# Mutating a minibinder against exodeoxyribonuclease VII

The target is the large subunit of exodeoxyribonuclease VII from Duncaniella, or possibly one domain of it.

Target sequence: MSSSSAITLEEFTSRIAGAVNGAPGLAGIWVVAETSDVRRSGHCYLELVQKHPVTGDPVARLRGTIWRGTFAQIDMKFSEATGQRLESGMKVMVRVTASFHPAYGLSANITDIDPSYTIGDLMRRRLEILNRLRAEGIINLNREVEW

Starting binder: SPELEELFRLFKESLEAVLENVDDREERVEAMDRLKDAYEELVEEADASDEEKAQAIKDLQALVIYLIFQ

Here is the predicted structure of the unmutated complex.
């Protein structure tokens, strides 16, 4: 075996693209993540992040895009359900397809959103805040209600 | 396709110039989106197969995503 049997980086990255692009486990998959660095115009560019629940350190990160053909519909669907436009720092459930380009790398194409996940997270956070205030004695028995 | 290769080269240079010369992040994204949209219109008009056109569009999409997050 010798170095003359080596392949080019272009060939190797093309093999990676072939393994990722169109792979059933990586196409049309529902993923939960937090949005980061949302940049919107006609298209929407963002990062999807998962943070460690205790330390807050990033565990996973993937660049993502919502193309113009679907962005208006996704943003409207999300805002009608949640009362908020899609922005950074939101916990979301999105339908993604992975895409790898030999020169420009890995990204996710987002084609759908499930606002029910975000609604549940917002409601859970509200309940946690109220329970914390009750435990600190700021909300007394006269307010008995938030169960 | 020589036509699609030339289009990609010209638009890649323009996208890189936006990154180099436009400091405001929102202005960068808007400029890159305009370039991407113009590129896609020219690709659709090119004398090339549908398969070549689809690949040309995917190539610039990947480049735009890469540059926006630099």
């Amino acid at each position: 075996m010798s170095s003359s049997s080596a392949i080019t980086l272009e060939e190797f990255t093309s093999r990676i693209a072939g393994a990722v692009n169109g792979a059933p486990g990586l196409a049309g998959i529902w993923v939960v993540a937090e949005t980061s660095d949302v940049r919107r115009s006609g298209h929407c560019y963002l990062e999807l992040v998962q943070k460690h629940p205790v330390t807050g350190d990033p565990v996973a990160r993937l660049r993502g895009t919502i193309w113009r053909g679907t962005f208006a519909q996704i943003d409207m669907k999300f805002s009608e359900a949640t009362g908020q436009r899609l922005e950074s720092g939101m916990k979301v459930m999105v339908r993604v397809t992975a895409s790898f380009h030999p020169a420009y790398g890995l990204s996710a194409n987002i084609t759908d959103i499930d606002p029910s996940y975000t609604i549940g997270d917002l409601m859970r956070r509200r309940l946690e805040i109220l329970n914390r205030l009750r435990a600190e004695g700021i909300i007394n028995l006269n307010r008995e209600v938030e169960w | 396709s020589p036509e699609l290769e030339e289009l990609f080269r010209l638009f890649k240079e323009s996208l890189e110039a936006v990154l180099e010369n436009v400091d405001d992040r929102e202005e960068r994204v808007e400029a890159m989106d305009r370039l991407k949209d113009a590129y896609e219109e020219l690709v659709e008009e090119a004398d090339a197969s549908d398969e070549e056109k689809a690949q040309a569009i995917k190539d610039l999409q990947a480049l735009v995503i890469y540059l926006i997050f630099q």

All structures and binding changes described here are computed predictions, and none has been checked by experiment.

1. Q: Imagine a binder that differs from the starting design only by A to E at position 62. How would its predicted affinity compare? A: It is much lower, and the starting design remains the current lead. Binder A62, on helix 3, rests against target H101 and Y104, whereas the variant cannot be placed on the target with confidence. A site that suits a methyl group probably has trouble accommodating a longer, charged side chain.

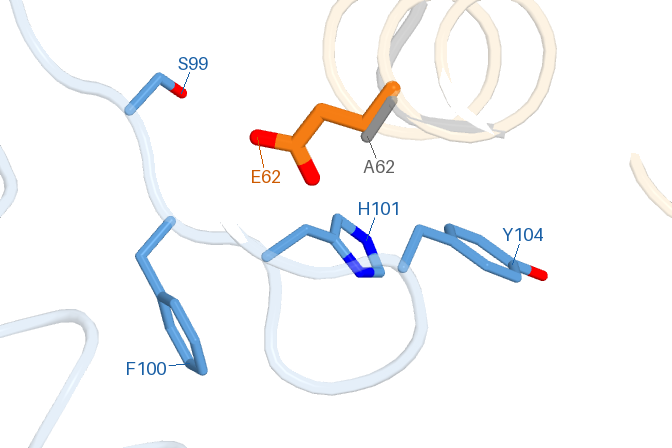
A to E at position 62, overlaid on the earlier pose, with the old side chain gray, the new one orange and target S99, F100, H101 and Y104 blue. These views use one predicted model apiece and draw its polar contacts as dashes; a bond that most other predictions lack is treated as absent in the text.

2. Q: Up, down or flat: where does predicted binding go with E to S at position 30, D to V at position 33 and Y to N at position 66? A: Sharply down, so the lead stays. In the lead, binder E30 only grazes target S41, binder D33 hydrogen-bonds to target S41 and Y45, and binder Y66 lies against target Y104. The variant has no reliable binding mode. Valine cannot make those hydrogen bonds and asparagine has no aromatic ring, but the blame cannot be divided among the mutations.

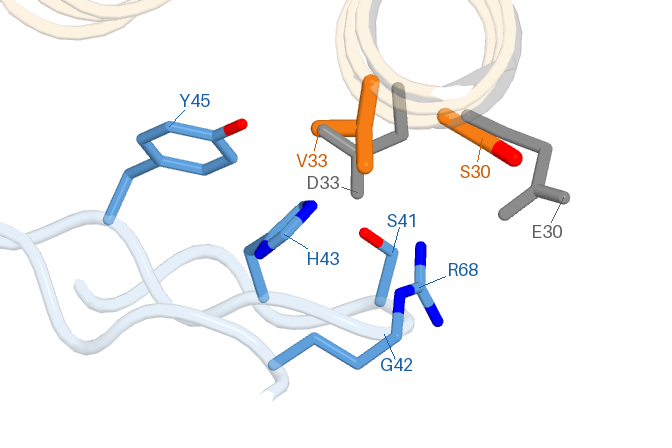
D to V at position 33 and E to S at position 30, overlaid on the earlier pose beside target S41, G42, H43, Y45 and R68.

3. Q: Does K to R at position 58 enhance predicted binding? A: No, it is about the same, and the mutation is not kept. Either side chain, on binder helix 3, only brushes target H101. Exchanging one long, positive residue for another at the edge of the interface appears to matter little.

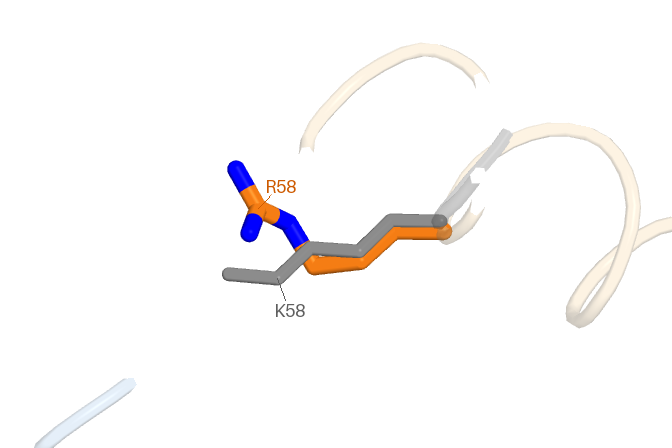
K to R at position 58, with no target residue near enough to draw.

4. Q: Are R to K at position 25, D to E at position 33 and I to T at position 65 tolerated together without loss of affinity? A: No, much of the predicted affinity is lost, and the lead stands. Binder R25 forms a salt bridge with target D37, binder D33 bonds to target S41 and Y45, and binder I65 nestles among target R63, W67 and S107. The variant yields no trustworthy complex, although every charge is preserved. Glutamate may overshoot its partners, or threonine may offer too little nonpolar surface, but neither effect is isolated.

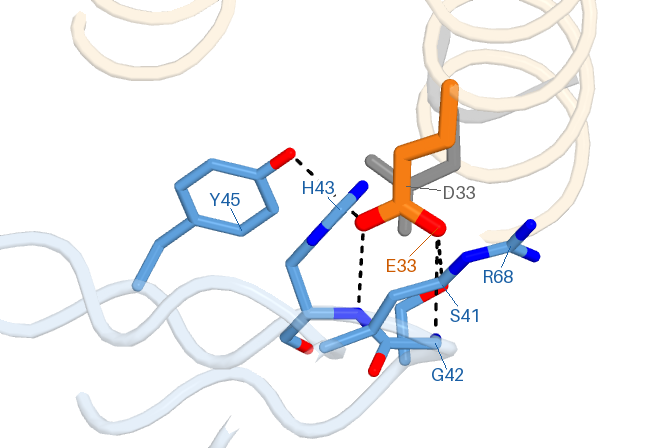
D to E at position 33, with target S41, G42, H43, Y45 and R68.

5. Q: Could you say whether Y to E at position 66 is favourable for binding? A: It is predicted to be highly unfavourable and is discarded. Binder Y66, on helix 3, joins binder F8, A62 and L63 around target Y104. With glutamate there, the binder's placement becomes uncertain. The likely cause is that a negative charge replaces a ring in a largely nonpolar cluster.

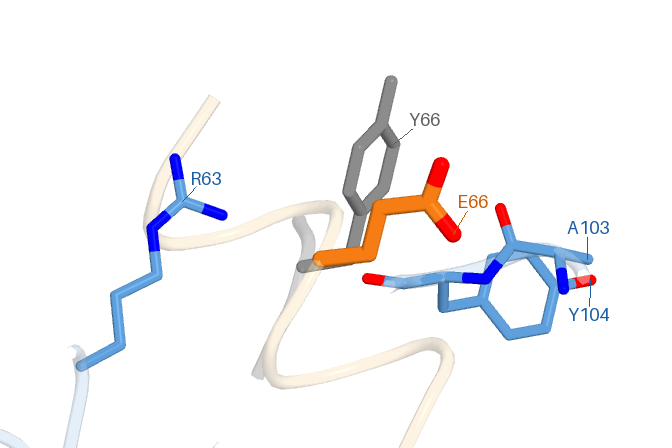
Y to E at position 66, overlaid on the earlier pose beside target R63, A103 and Y104.

6. Q: Does L to Q at position 10 weaken or strengthen the binder's grip? A: It strengthens the predicted grip, and this variant becomes the current lead. Neither residue at this helix 1 position keeps a contact with the target. Elsewhere, binder D33 gains a hydrogen bond to target H43 and a salt bridge with target R68, and binder I65 now touches target T65. A small shift of the helices could be responsible, but the contacts do not show how it would arise.

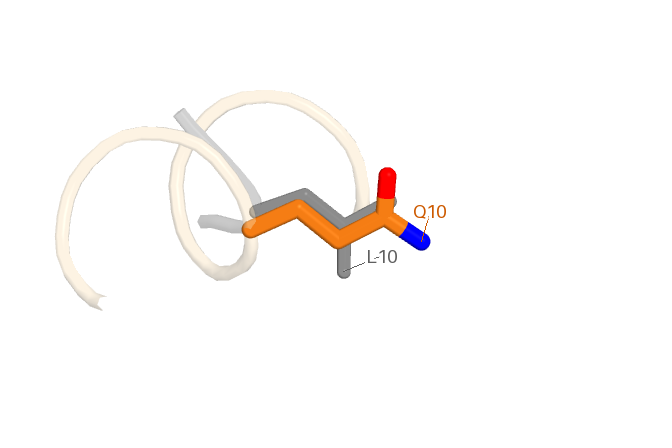
L to Q at position 10, with no target residue in range.

7. Q: Imagine the current lead with L to H at position 19, K to Y at position 36 and E to A at position 51. How would its predicted affinity compare? A: It is much higher, and all three mutations are carried forward. Binder positions 19 and 51 make no lasting target contact before or after. On helix 2, binder K36 hydrogen-bonds to target H43 and touches target W67, while its replacement, Y36, packs against both rings. Binder D33 trades its earlier hydrogen bond with target H43 for bonds to the backbone of target G42 and H43, and binder V64 loses contact with target Y45. Aromatic packing is a plausible source of the gain, though the other two mutations may contribute.

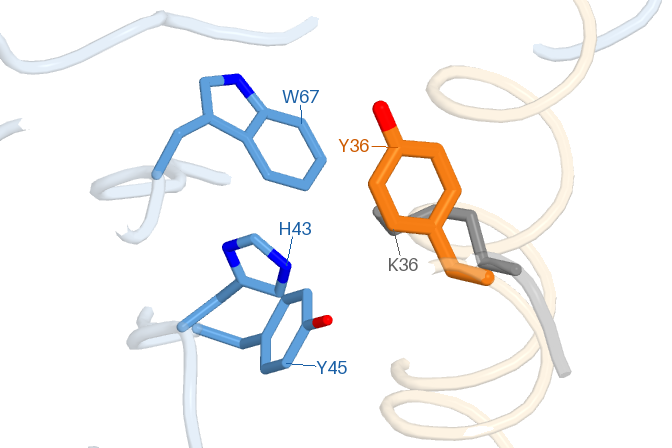
K to Y at position 36, with target H43, Y45 and W67.

8. Q: Up, down or flat: how does R to K at position 25 affect predicted binding? A: Flat, so the lead keeps arginine. From helix 2, either residue forms a salt bridge with target D37 and lies against the like-charged target R39. A long, positive side chain seems to be enough here, which suggests that this mutation alone does not explain the loss in variant 4.

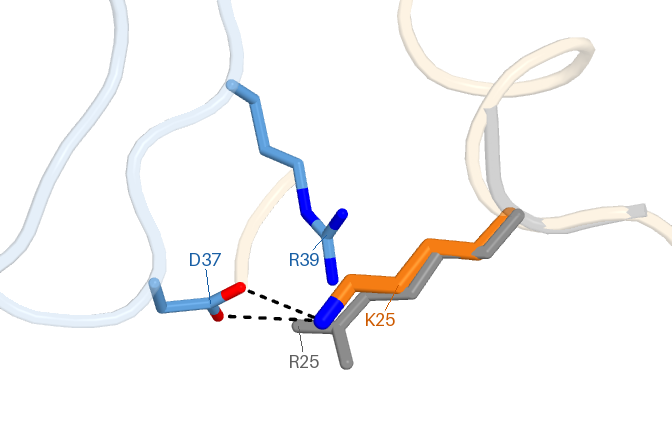
R to K at position 25, with target D37 and R39.

9. Q: Does Q to L at position 61 enhance predicted binding? A: No, it greatly reduces it, and the lead is unchanged. Both residues reach from helix 3 to target W67. With leucine, however, binder Y36 loses its packing against that tryptophan, and binder D33 loses both its packing and its backbone hydrogen bond with target H43. Binder I65 gains a contact with target Y45. The branched leucine may disturb its neighbours' fit, so extra hydrophobicity beside a ring need not help.

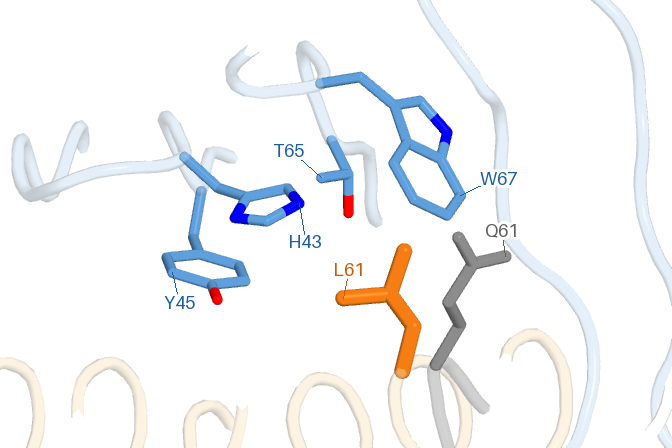
Q to L at position 61, with target H43, Y45, T65 and W67.

10. Q: Are V to I at position 29, D to K at position 37 and F to S at position 69 tolerated without loss of affinity? A: No, predicted affinity falls steeply, and none is kept. Binder I29 preserves valine's contacts with target R39 and Y45. Binder D37 has a hydrogen bond to target H43 and a salt bridge with target R68; lysine loses both and puts a positive side chain against that arginine. Binder F69 covers target Y45, L46 and R63, whereas serine only skims target R39 and R63. Binder I65 also loses target S107. Charge repulsion and lost packing could both contribute.

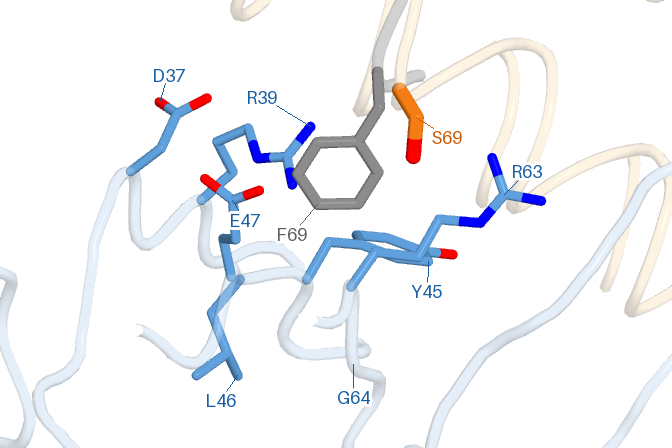
F to S at position 69, with target residues including R39, Y45, L46, E47 and R63.

11. Q: Is V to L at position 64 a favourable change for binding? A: Yes, it is predicted to be favourable, and the variant becomes the current lead. Binder V64, on helix 3, scarcely reaches target W67, while leucine packs against both target Y45 and W67. The longer nonpolar side chain probably fills space that valine leaves open beside these rings.

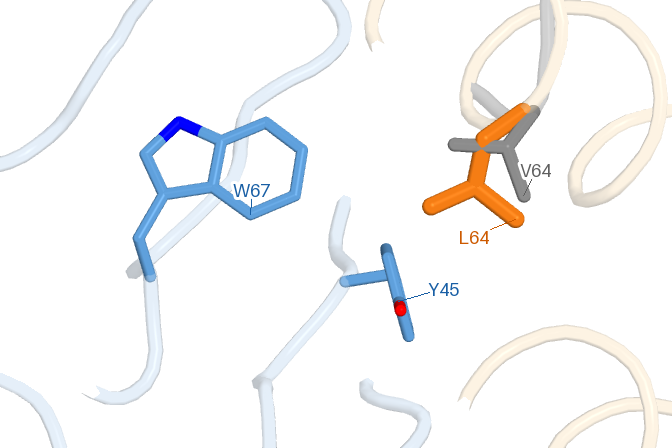
V to L at position 64, with target Y45 and W67.

12. Q: Does A to S at position 17 weaken or strengthen the grip? A: Neither: the predicted grip is essentially unchanged, and alanine stays. This helix 1 position has no persistent target contact with either residue, so the added hydroxyl has no evident partner across the interface.

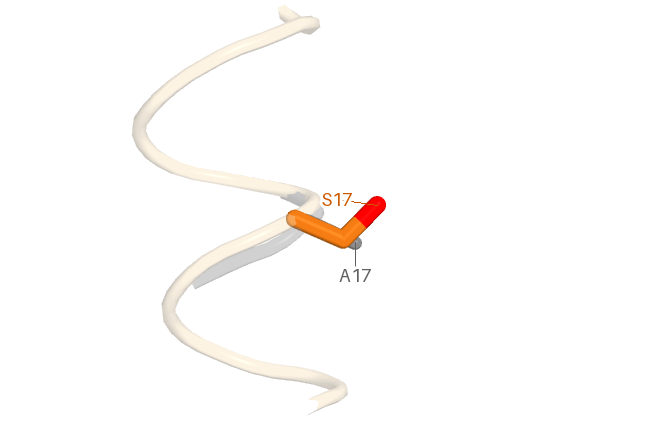
A to S at position 17, with no target residue close enough to show.

13. Q: Imagine the current lead with D to L at position 33, D to L at position 59 and A to L at position 62. How would its predicted affinity compare? A: It is far lower, and the lead holds. Binder D33 hydrogen-bonds to target S41 and Y45 and to the backbone of target G42 and H43. Binder D59 bonds to target H101, and binder A62 fits against target H101 and Y104. No dependable complex emerges for the variant. Leucine side chains cannot supply those bonds and may crowd position 62, but the individual costs are unknown.

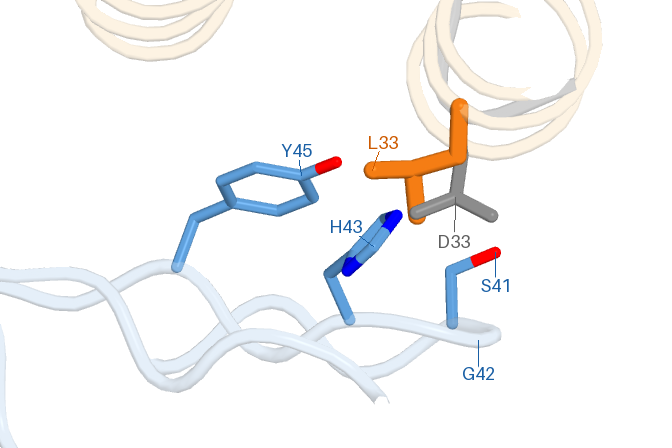
D to L at position 33, overlaid on the earlier pose beside target S41, G42, H43 and Y45.

14. Q: Up, down or flat: what happens to predicted binding with D to V at position 33, Q to V at position 61 and Y to N at position 66? A: It goes far down, and the variant is dropped. In the lead, binder D33 bonds to the target loop from S41 to H43, binder Q61 meets target W67, and binder Y66 meets target Y104. With all three replaced, the binder has no well-defined placement. Disrupting any of these patches might account for that.

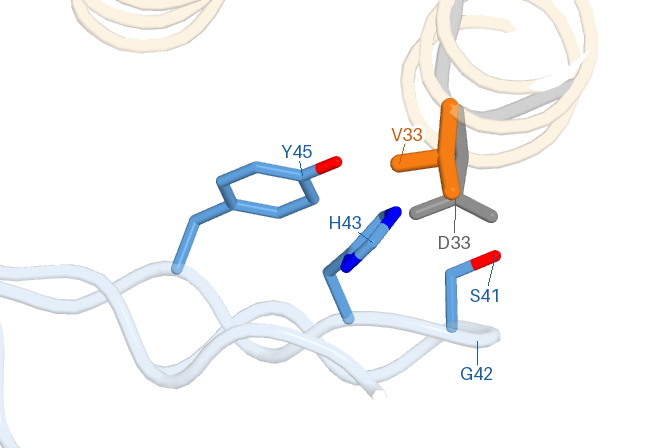
D to V at position 33, overlaid on the earlier pose beside target S41, G42, H43 and Y45.

15. Q: Does Y to Q at position 36 enhance predicted binding? A: No, it reduces it severely, so tyrosine stays. Binder Y36 packs against target H43 and W67, while glutamine makes only glancing contact with those residues and target Y45. Binder D33 loses its bonds to the backbone of target G42 and H43, and target R39 is now met by binder I68 and no longer by binder V29. This single mutation shows that the tyrosine matters, probably both by packing and by helping to seat binder D33.

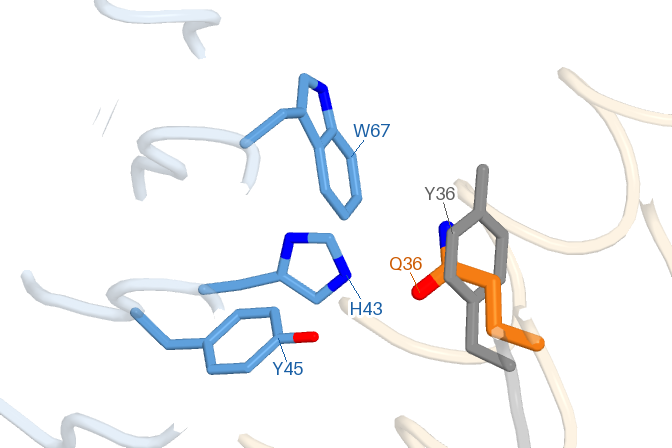
Y to Q at position 36, with target H43, Y45 and W67.

16. Q: Is D to T at position 23 tolerated without loss of affinity? A: Yes, predicted affinity is about unchanged, though the mutation is not adopted. Neither residue in this binder loop holds a target contact. Binder E30 gains a hydrogen bond to target S41 without any clear benefit.

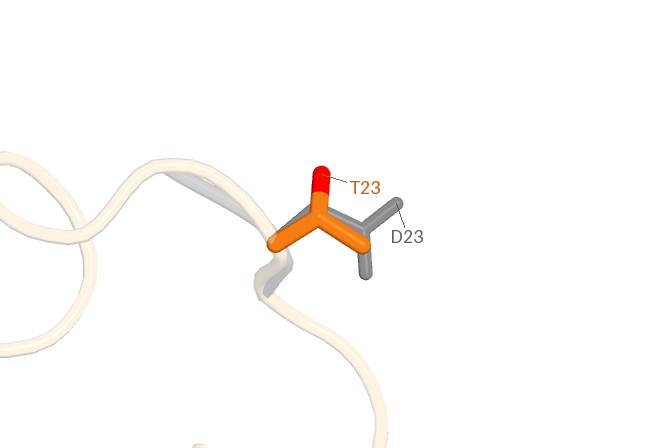
D to T at position 23, with no target residue within drawing distance.

17. Q: Could you say whether E to D at position 26 is favourable for binding? A: It is predicted to be neutral, and the lead remains. Neither acid at this helix 2 position engages the target consistently. Binder D33 gains a salt bridge with target R68 as binder E40 loses one, and the two changes may offset each other.

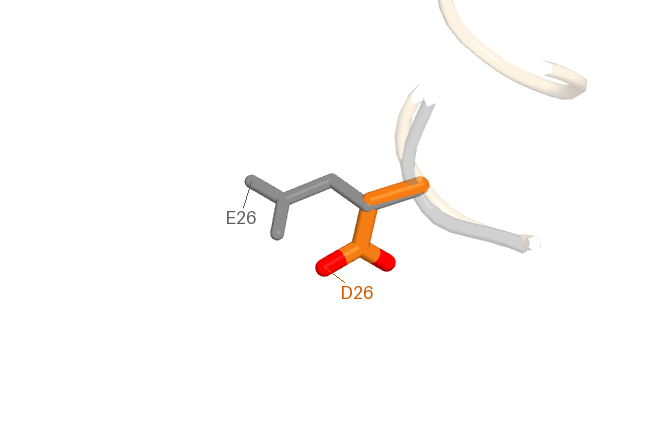
E to D at position 26, with no target residue near enough to appear.

The best design overall is variant 11, predicted to bind far better than the start. It carries L to Q at position 10, L to H at position 19, K to Y at position 36, E to A at position 51 and V to L at position 64.

Final binder: SPELEELFRQFKESLEAVHENVDDREERVEAMDRLYDAYEELVEEADASDAEKAQAIKDLQALLIYLIFQ

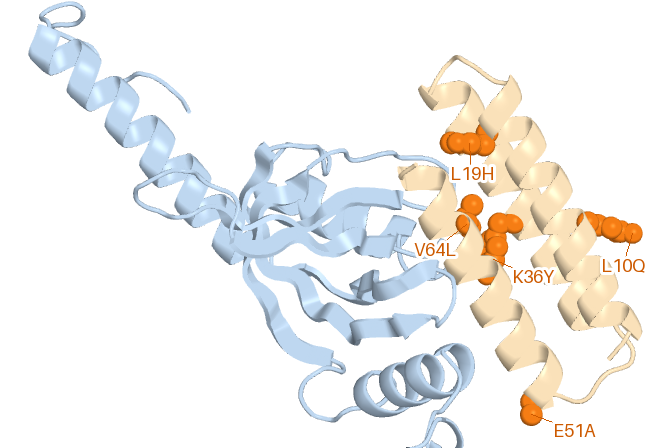
The whole final complex, with the target pale blue, the binder pale orange and the side chains that differ from the start as orange spheres.

On binder helix 2, the predictions favour aspartate at position 33 to hydrogen-bond with target Y45 and the S41 to H43 loop, and tyrosine at position 36 against target H43 and W67. The best design also keeps acids at binder positions 37 and 40 opposite target R68, while either arginine or lysine at position 25 can pair with target D37.

On binder helix 3, they favour glutamine at position 61 beside target W67, leucine at position 64 against target Y45 and W67, and a small alanine at position 62 and an aromatic tyrosine at position 66 against target Y104. Binder I65 and F69 add bulky nonpolar packing near target R63, and binder D59 bonds to target H101. The case for binder positions 33, 37, 59, 65 and 69 is less direct, because they are only ever changed in combination.

The predictions argue against glutamate at binder position 62 or 66, leucine at position 61 and glutamine at position 36. Added nonpolar bulk appears to help where it reaches an unfilled space beside the target's rings, provided it leaves the neighbouring packing and hydrogen bonds intact.